The target is a blue (type 1) copper domain-containing protein from a Deltaproteobacteria bacterium.

Target sequence: MKLLPLLCLLLGACGDDGGNGTPDAPVGVDAPTASVMKVTCPAQVAATVTTTDASFSYSPMATTITVGSVVKFNTSASHNVKPNPVANKTDPGLDVGFNEMACLKFTATGTFGFFCSPHGFAGTITVN

Starting minibinder sequence: QPYPYDKIIKNLESSIKNGTIDPENAFDTIDMQKKEIKKDKKYDKYLKRFNELEELVKEKMAQ

In silico complex, binder last:
């Protein structure tokens, strides 16, 4: 009976209590910051995403940028920007209120989804 | 000008069918719209259409 505990240690398959406490550096480093951050608007942005009250879509609906780029969002009174976790990913920093101008910096690659919460239309930012 | 429920329903149906809106987000949007519709009886005719969208989301979530 007492010899079995040694074999259990060897299996390390209970690695759940090994805590994964040694996160691989990329994962552990990602975690402290959101992939999308609100920043002071620079003089130049990589893209601008807008709405108008009459239109039920983002303009543009899909935007492609490089990592580290800033996108300006300028929403009208009827529309907002909220996280929409489809296809690839989203981020809690994809959060622009109604009638708000905000600049968001994208620091990770991927396709980030957002939508207008009262109306259900969607958009994406693809970061290469 | 009248609130464009026909346009909203058609766009939301497309978003659900093509998978561009997350199902939980779609439910939240539908629930918000159904509550607004119930505030004004002239829009009651759209409740059935939003109920149908809700069933479509349930189908997408199941498979």
């Amino acid at each position: 009976m007492k010899l079995l505990p040694l074999l259990c240690l060897l299996l390390g398959a209970c690695g759940d209590d090994g805590g994964n406490g040694t996160p691989d550096a990329p994962v552990g480093v990602d975690a402290p910051t959101a992939s999308v951050m609100k920043v002071t608007c620079p003089a130049q942005v990589a893209a601008t995403v807008t709405t108008t009250d009459a239109s039920f879509s983002y303009s543009p609906m899909a935007t492609t940028i490089t990592v580290g780029s800033v996108v300006k969002f300028n929403t009208s009174a009827s529309h907002n920007v909220k996280p929409n976790p489809v296809a690839n990913k989203t981020d809690p920093g994809l959060d622009v209120g109604f009638n708000e101008m905000a600049c968001l910096k994208f620091t990770a690659t991927g396709t980030f989804g957002f939508f207008c919460s009262p109306h259900g239309f969607a958009g994406t930012i693809t970061v290469n | 000008q009248p609130y464009p429920y026909d346009k909203i329903i058609k766009n939301l149906e497309s978003s659900i069918k093509n998978g561009t809106i997350d199902p939980e987000n779609a439910f939240d949007t539908i629930d918000m719209q159904k509550k607004e519709i119930k505030k004004d009886k002239k829009y009651d005719k759209y409740l059935k259409r939003f109920n149908e969208l809700e069933e479509l989301v349930k189908e997408k979530m199941a498979q």

None of these binders has been made or assayed, so every structure and every effect on binding is a prediction.

The first mutant carries I8V, and its predicted affinity comes out ahead of the starting design's. Ile8, in the binder's first helix, rests against target Phe56 and His119, and valine keeps both partners with one carbon fewer. Binder Lys7 also gains a hydrogen bond to the backbone of target Ala54, so the smaller side chain may let the helix settle more closely. This mutant becomes the template, the best design so far, on which subsequent substitutions are made and judged.

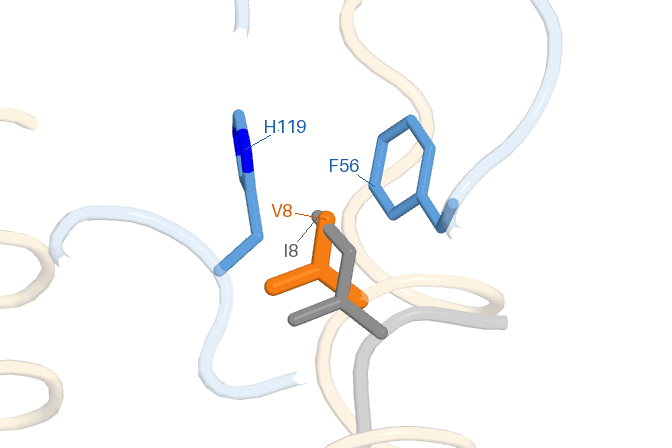
I8V beside target Phe56 and His119, with the old side chain in gray, the new one in orange and target residues in blue. The close-ups each come from a single predicted structure, whose polar contacts are dashed; a bond that most other predictions lack is treated as absent in the text.

With Y3D and K7D together, the mutant looks like a worse binder than the template in the calculations. Binder Tyr3, in the N-terminal loop, hydrogen-bonds to target His119, whereas the short aspartate finds no lasting partner. Asp7 lies against target Phe56 but cannot donate the hydrogen bond that lysine makes to Ala54. Either loss could be responsible, and both substitutions are dropped.

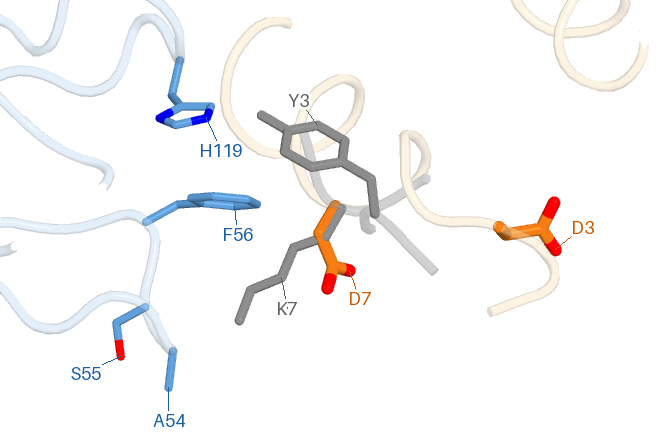
Y3D and K7D with target Ala54, Ser55, Phe56 and His119.

Calculations indicate that K45Y disfavors complex formation with the target. Position 45 lies in the binder's third helix, where neither lysine nor tyrosine engages the target in a sustained way. The contacts do not explain the result, and Lys45 stays.

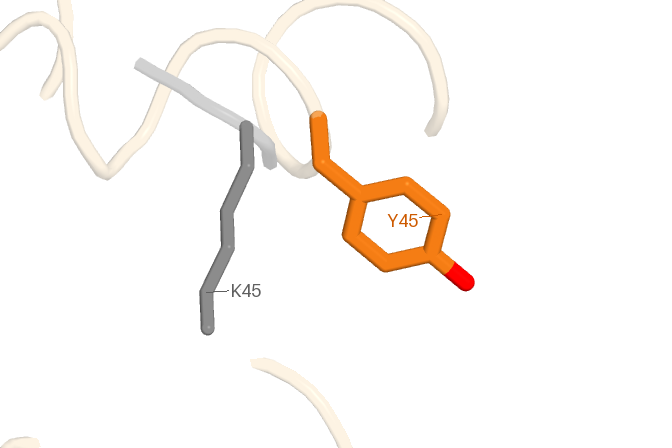
K45Y, with no target residue near enough to be drawn.

The modelled affinity of the S15L mutant falls far behind the template's. Ser15, in the binder's first helix, hydrogen-bonds to the backbone of target Gly120. Leucine trades this for nonpolar contact with Gly120 and Phe121, and the bond from binder Lys7 to target Ala54 disappears too. The position probably suits a small polar group that can approach the exposed backbone, and added hydrophobic surface does not appear to compensate. Serine is retained.

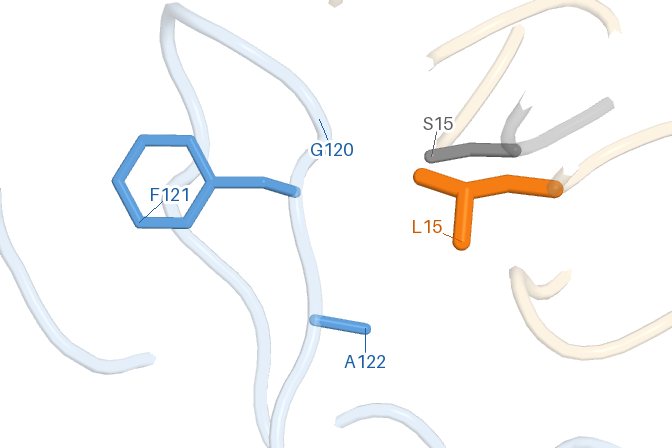
S15L with target Gly120, Phe121 and Ala122.

G19W is predicted to make neither a better nor a worse binder than the template. Gly19, in the loop after the binder's first helix, only grazes target Val86, and tryptophan does no more. A large aromatic ring presumably offers little without a surface to bury itself against. The template is unchanged.

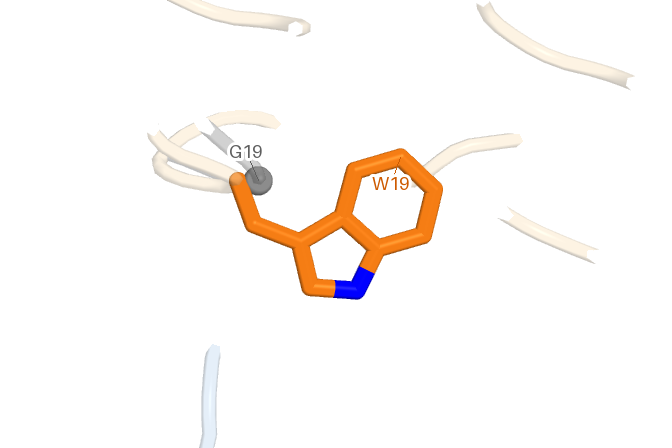
G19W, with no target residue within drawing range.

In the calculations, N25M combined with Q33M strongly disfavors complex formation. Both positions belong to the binder's second helix. Asn25 hydrogen-bonds to target Asn84 and the backbone of Pro83 while lying against Phe115, and Gln33 hydrogen-bonds to the backbone of target Pro118. The mutant cannot be placed reliably on the target, so its contacts are unknown. Methionine lacks the amide that makes these bonds, a plausible cause, though the two substitutions cannot be judged separately. Neither is kept.

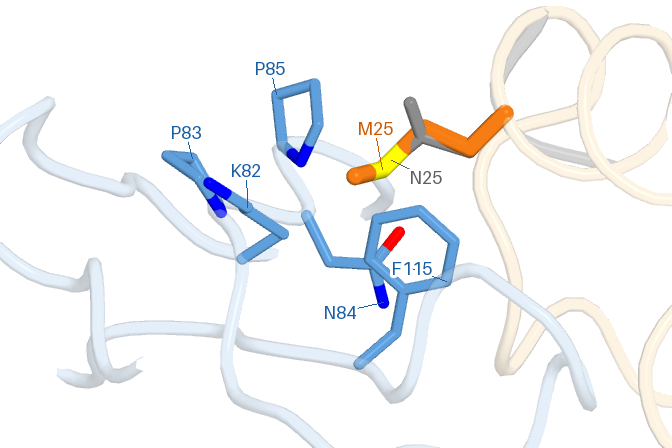
N25M, overlaid on the template's pose, with target Lys82, Pro83, Asn84, Pro85 and Phe115.

Set against the template, the I21L mutant comes out about even in predicted affinity. Either side chain at this binder loop position nestles against target Phe115 and Gly120, although binder Met32 loses touch with target Ser117 in the mutant. The site seems to accept an aliphatic group of this size with either branching pattern. Ile21 remains.

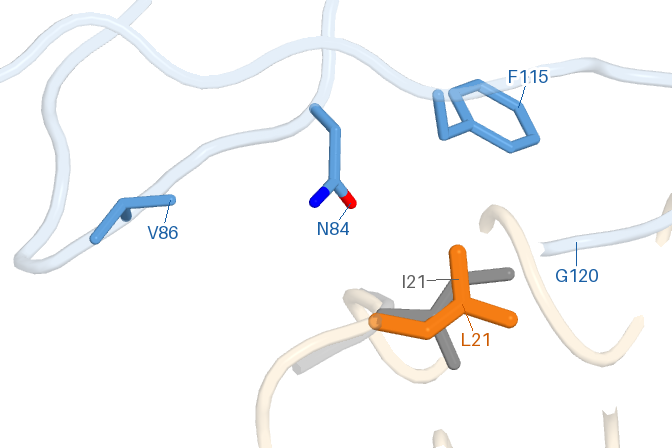
I21L with target Asn84, Val86, Phe115 and Gly120.

The mutant bearing L12N and S15T is expected to bind less well than the template. In the first helix, Leu12 only brushes target His119 and Gly120, while Asn12 forms a hydrogen bond to the His119 backbone. Thr15 preserves serine's bond to Gly120. However, binder Val8 loses contact with His119, and binder Met32 with target Ser117. The new bond may come at the price of nearby packing, but the cost cannot be assigned to either substitution, and the pair is set aside.

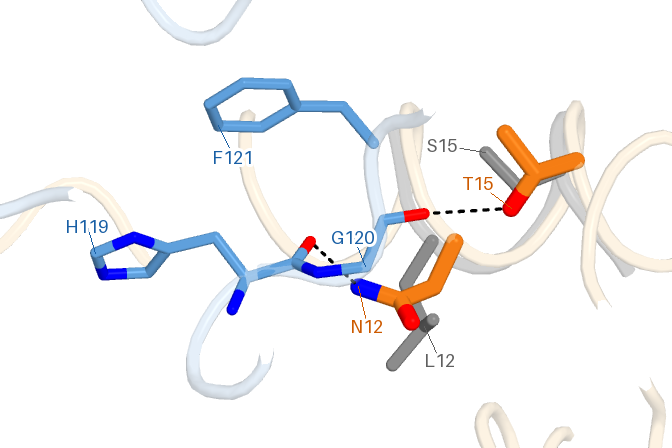
L12N and S15T with target His119, Gly120 and Phe121.

Modelling indicates that N25D disfavors association with the target. Aspartate keeps asparagine's shape and its contact with target Phe115, but loses the hydrogen bonds to Pro83 and Asn84. A carboxylate cannot donate to a backbone carbonyl as an amide can, which may start a wider shift. The backbone of binder Asp22 lets go of Asn84, while binder Thr29 and Met32 lose packing with target His119 and Ser117, respectively. New contacts from binder Asn11 and Leu12 to His119 apparently fall short of repaying this, and Asn25 is kept.

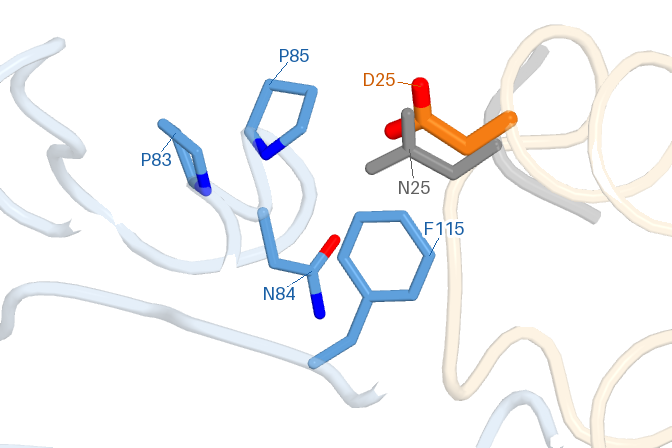
N25D with target Pro83, Asn84, Pro85 and Phe115.

For N25H, the computed affinity lands far behind that of the template. Histidine retains the hydrogen bond to the target's Pro83 backbone and the contact with Phe115, but not the bond to Asn84. Binder Leu12 moves against target Gly120, and binder Met32 leaves target Ser117. Histidine preserves more of the local bonding than aspartate yet fares worse, so lost bonds cannot be the whole explanation. The site probably favors the compact size of asparagine as well as its amide, and the template stands.

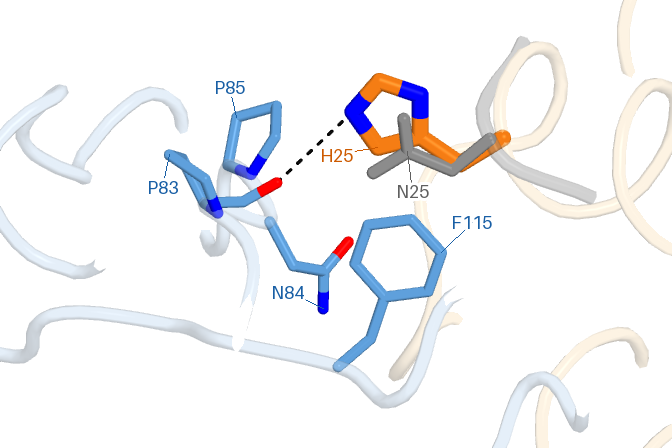
N25H with target Pro83, Asn84, Pro85 and Phe115.

The mutant with S14K and K39G looks, by prediction, like a better binder than the template. Position 14 is in the binder's first helix and position 39 in the loop after the second, and neither holds a persistent contact with the target before or after substitution. Lysine generally suits a helix better than serine, and glycine can ease a turn, so the benefit may arise within the binder's own fold. That is conjecture, and neither substitution can be credited alone. Both join I8V in the new template.

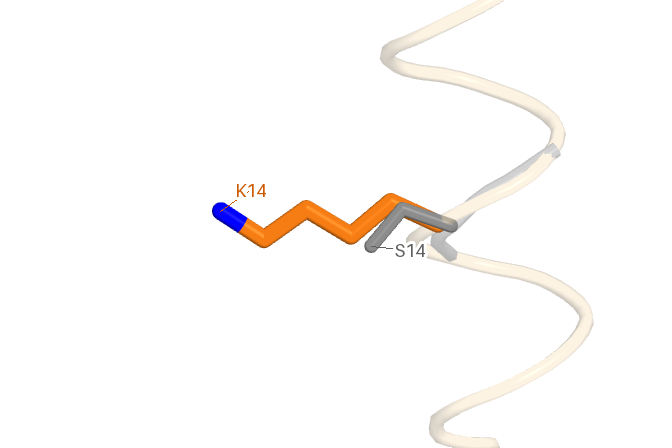
S14K, with no target residue close enough to appear.

Calculations find L12V together with Q33N roughly neutral toward complex formation. Val12 skims target His119 and Gly120 much as leucine does, and Asn33 maintains glutamine's hydrogen bond to the backbone of target Pro118. Each substitution shortens a side chain while preserving its chemical character, which may be why the pair is tolerated. With no gain, neither is carried forward.

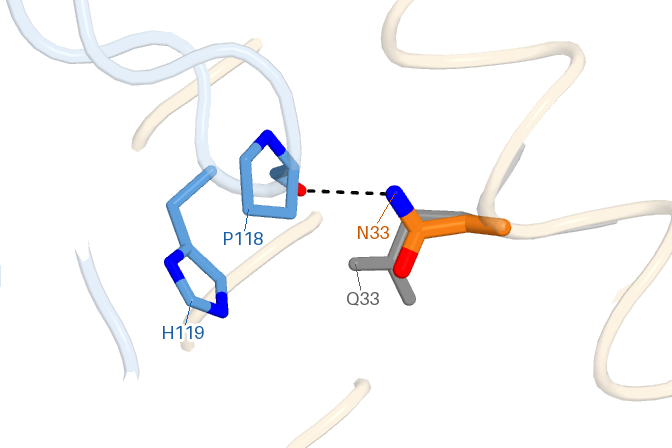
Q33N with target Pro118 and His119.

The predicted affinity of the D28E mutant trails the template's. Asp28, in the second helix, has no regular partner on the target. The longer glutamate reaches the fringes of target Lys89, Phe115 and Ser117 without forming a stable salt bridge. Bringing a charge toward the interface without pairing it may cost favorable interactions with water. Asp28 stays.

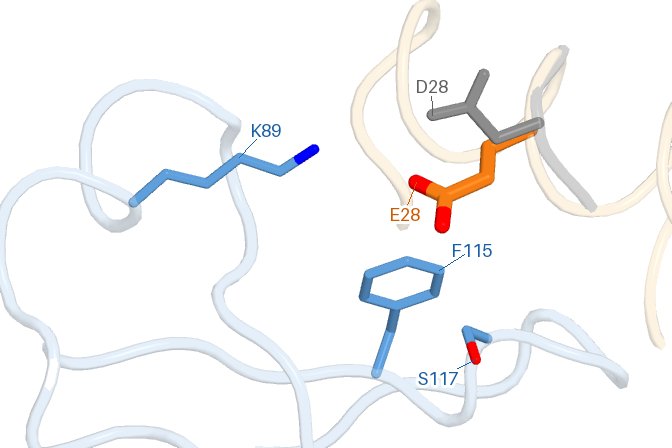
D28E with target Lys89, Phe115 and Ser117.

S15A yields what looks in the models like a weaker binder than the template. Without the hydroxyl, the hydrogen bond to the target's Gly120 backbone gives way to a glancing contact. Binder Lys7 also loses its bond to target Ala54, and binder Val8 its contact with His119. Since alanine and leucine both fare worse than serine, small size alone seems insufficient, and the hydroxyl probably helps position the first helix. The substitution is discarded.

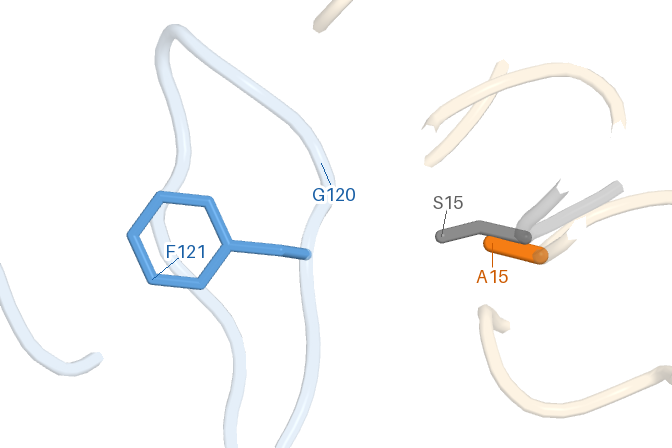
S15A with target Gly120 and Phe121.

According to the calculations, D22M disfavors formation of the complex. This binder loop residue hydrogen-bonds to target Asn84 through its own backbone and sits against Pro85, and methionine preserves both interactions. The contacts therefore leave the decline unexplained, although aspartate just ahead of a helix often stabilizes its first turn. Asp22 is retained.

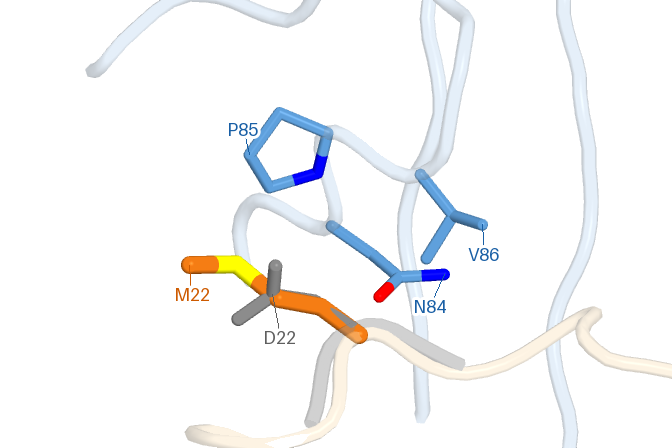
D22M with target Asn84, Pro85 and Val86.

Measured against the template only by computation, the L12M mutant comes out behind in affinity. Methionine, like leucine, makes marginal contact with target His119 and Gly120, while binder Met32 loses contact with target Ser117. That loss also accompanies the neutral I21L, so it is an unconvincing explanation by itself. A branched aliphatic residue may simply fit position 12 better, and leucine stays.

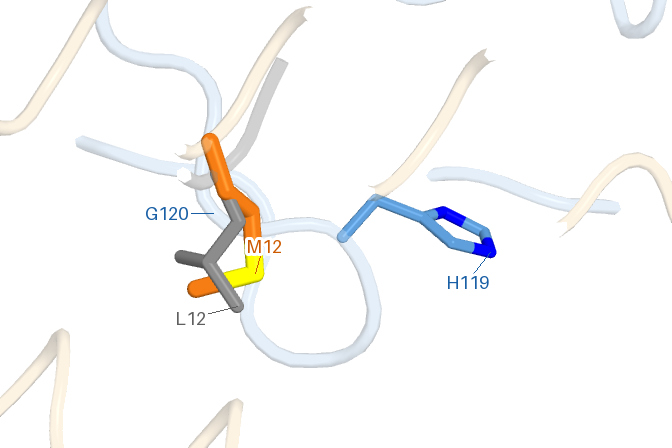
L12M with target His119 and Gly120.

Pairing K7W with N25Y gives a mutant predicted to be a much worse binder than the template. The substitutions remove the lysine that bonds to target Ala54 and the amide that bonds to Pro83 and Asn84. No dependable bound arrangement emerges, so new contacts cannot be described. A bulky ring at position 25 would be expected to fit poorly, given the histidine result, but Trp7 may contribute too. Both are dropped.

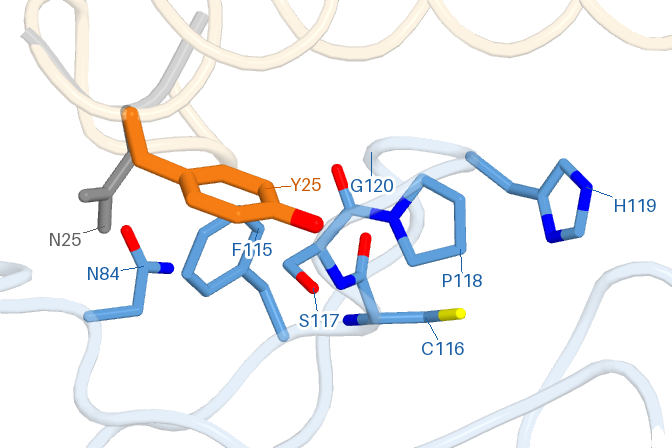
N25Y, overlaid on the template's pose, with target Asn84 and the stretch from Phe115 to Gly120.

The computations indicate that Y3S with D28E disfavors complex formation. Ser3 does not maintain tyrosine's hydrogen bond to target His119, probably for lack of reach, and Glu28 only skirts target Phe115 and Ser117. Binder Thr29 gains contact with target Gly120, while the bond from binder Lys7 to Ala54 is lost. Because D28E is unfavorable on its own, this mutant does not establish a separate cost for Y3S. The template is kept.

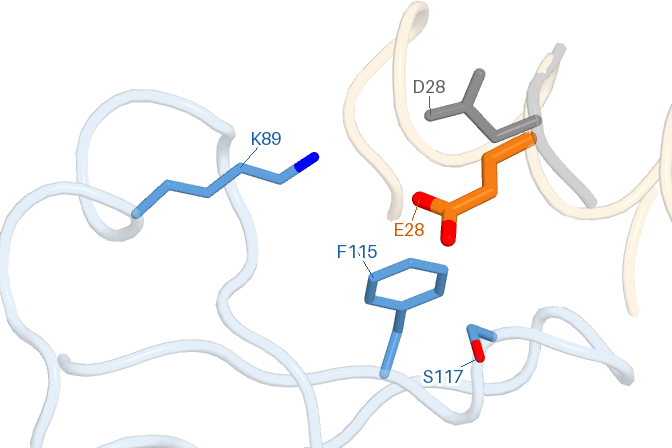
D28E with target Lys89, Phe115 and Ser117.

With S15A and E36D, the predicted affinity drops far below the template's. Ala15 again gives up the hydrogen bond to target Gly120, and binder Lys7 again releases Ala54. Position 36, in the second helix, stays clear of lasting target contact as either acid. The decline is larger than for S15A alone, suggesting an added cost from E36D, perhaps because aspartate supports a helix less well than glutamate. Neither is adopted.

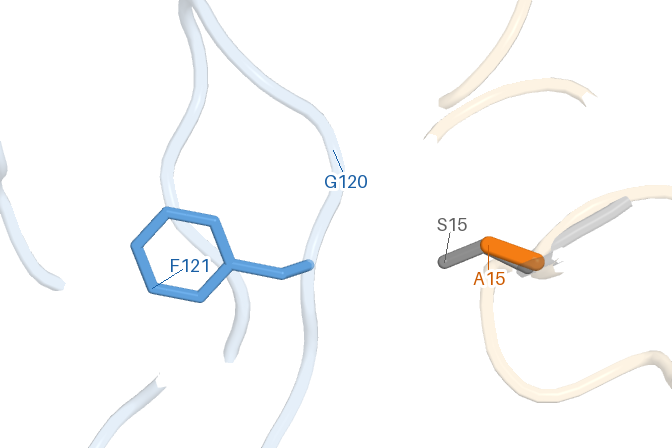
S15A with target Gly120 and Phe121.

The best design overall carries I8V, S14K and K39G. It is predicted to bind better than the starting design, and its interface is modelled with confidence.

Final sequence: QPYPYDKVIKNLEKSIKNGTIDPENAFDTIDMQKKEIKGDKKYDKYLKRFNELEELVKEKMAQ

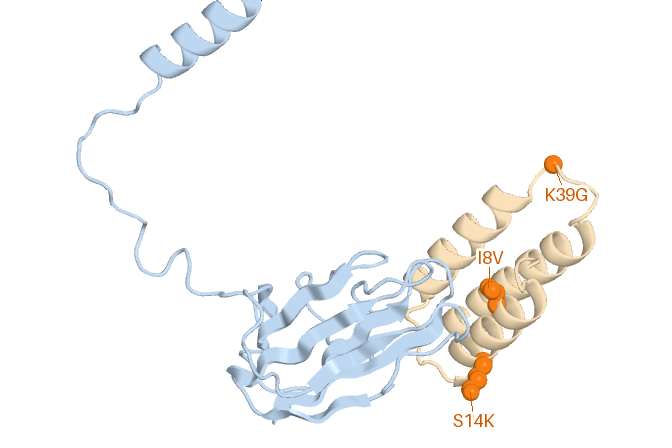
The final complex, with the target in pale blue, the binder in pale orange and the side chains that differ from the start as orange spheres.

The predictions favor a binder that meets this target's exposed loop backbone with precisely sized polar groups. The clearest preferences are for asparagine at binder position 25, bonding to target Pro83 and Asn84, and for serine at 15, whose hydroxyl bonds to Gly120. Binder Thr29 and an amide at 33 extend this pattern to the backbones of Ser117 and Pro118, while the binder's backbone at 20 and 22 holds Asn84. Tyr3 and Lys7 reach target His119 and Ala54 and appear worth keeping, though neither is varied alone.

Around these bonds, the models favor modest nonpolar side chains: valine at binder position 8 against target Phe56 and His119, and isoleucine or leucine at 21 against Phe115 and Gly120. Binder Pro4 and Met32 complete the packing, against Phe56 and against Ser117 and Pro118, respectively. The predictions weigh against bulk or negative charge at 25, loss of the hydroxyl at 15, a longer acid at 28, and methionine at 12 or 22. Away from the interface, they favor Lys14 and Gly39 as a pair and disfavor tyrosine at 45, so even positions without a target contact call for care.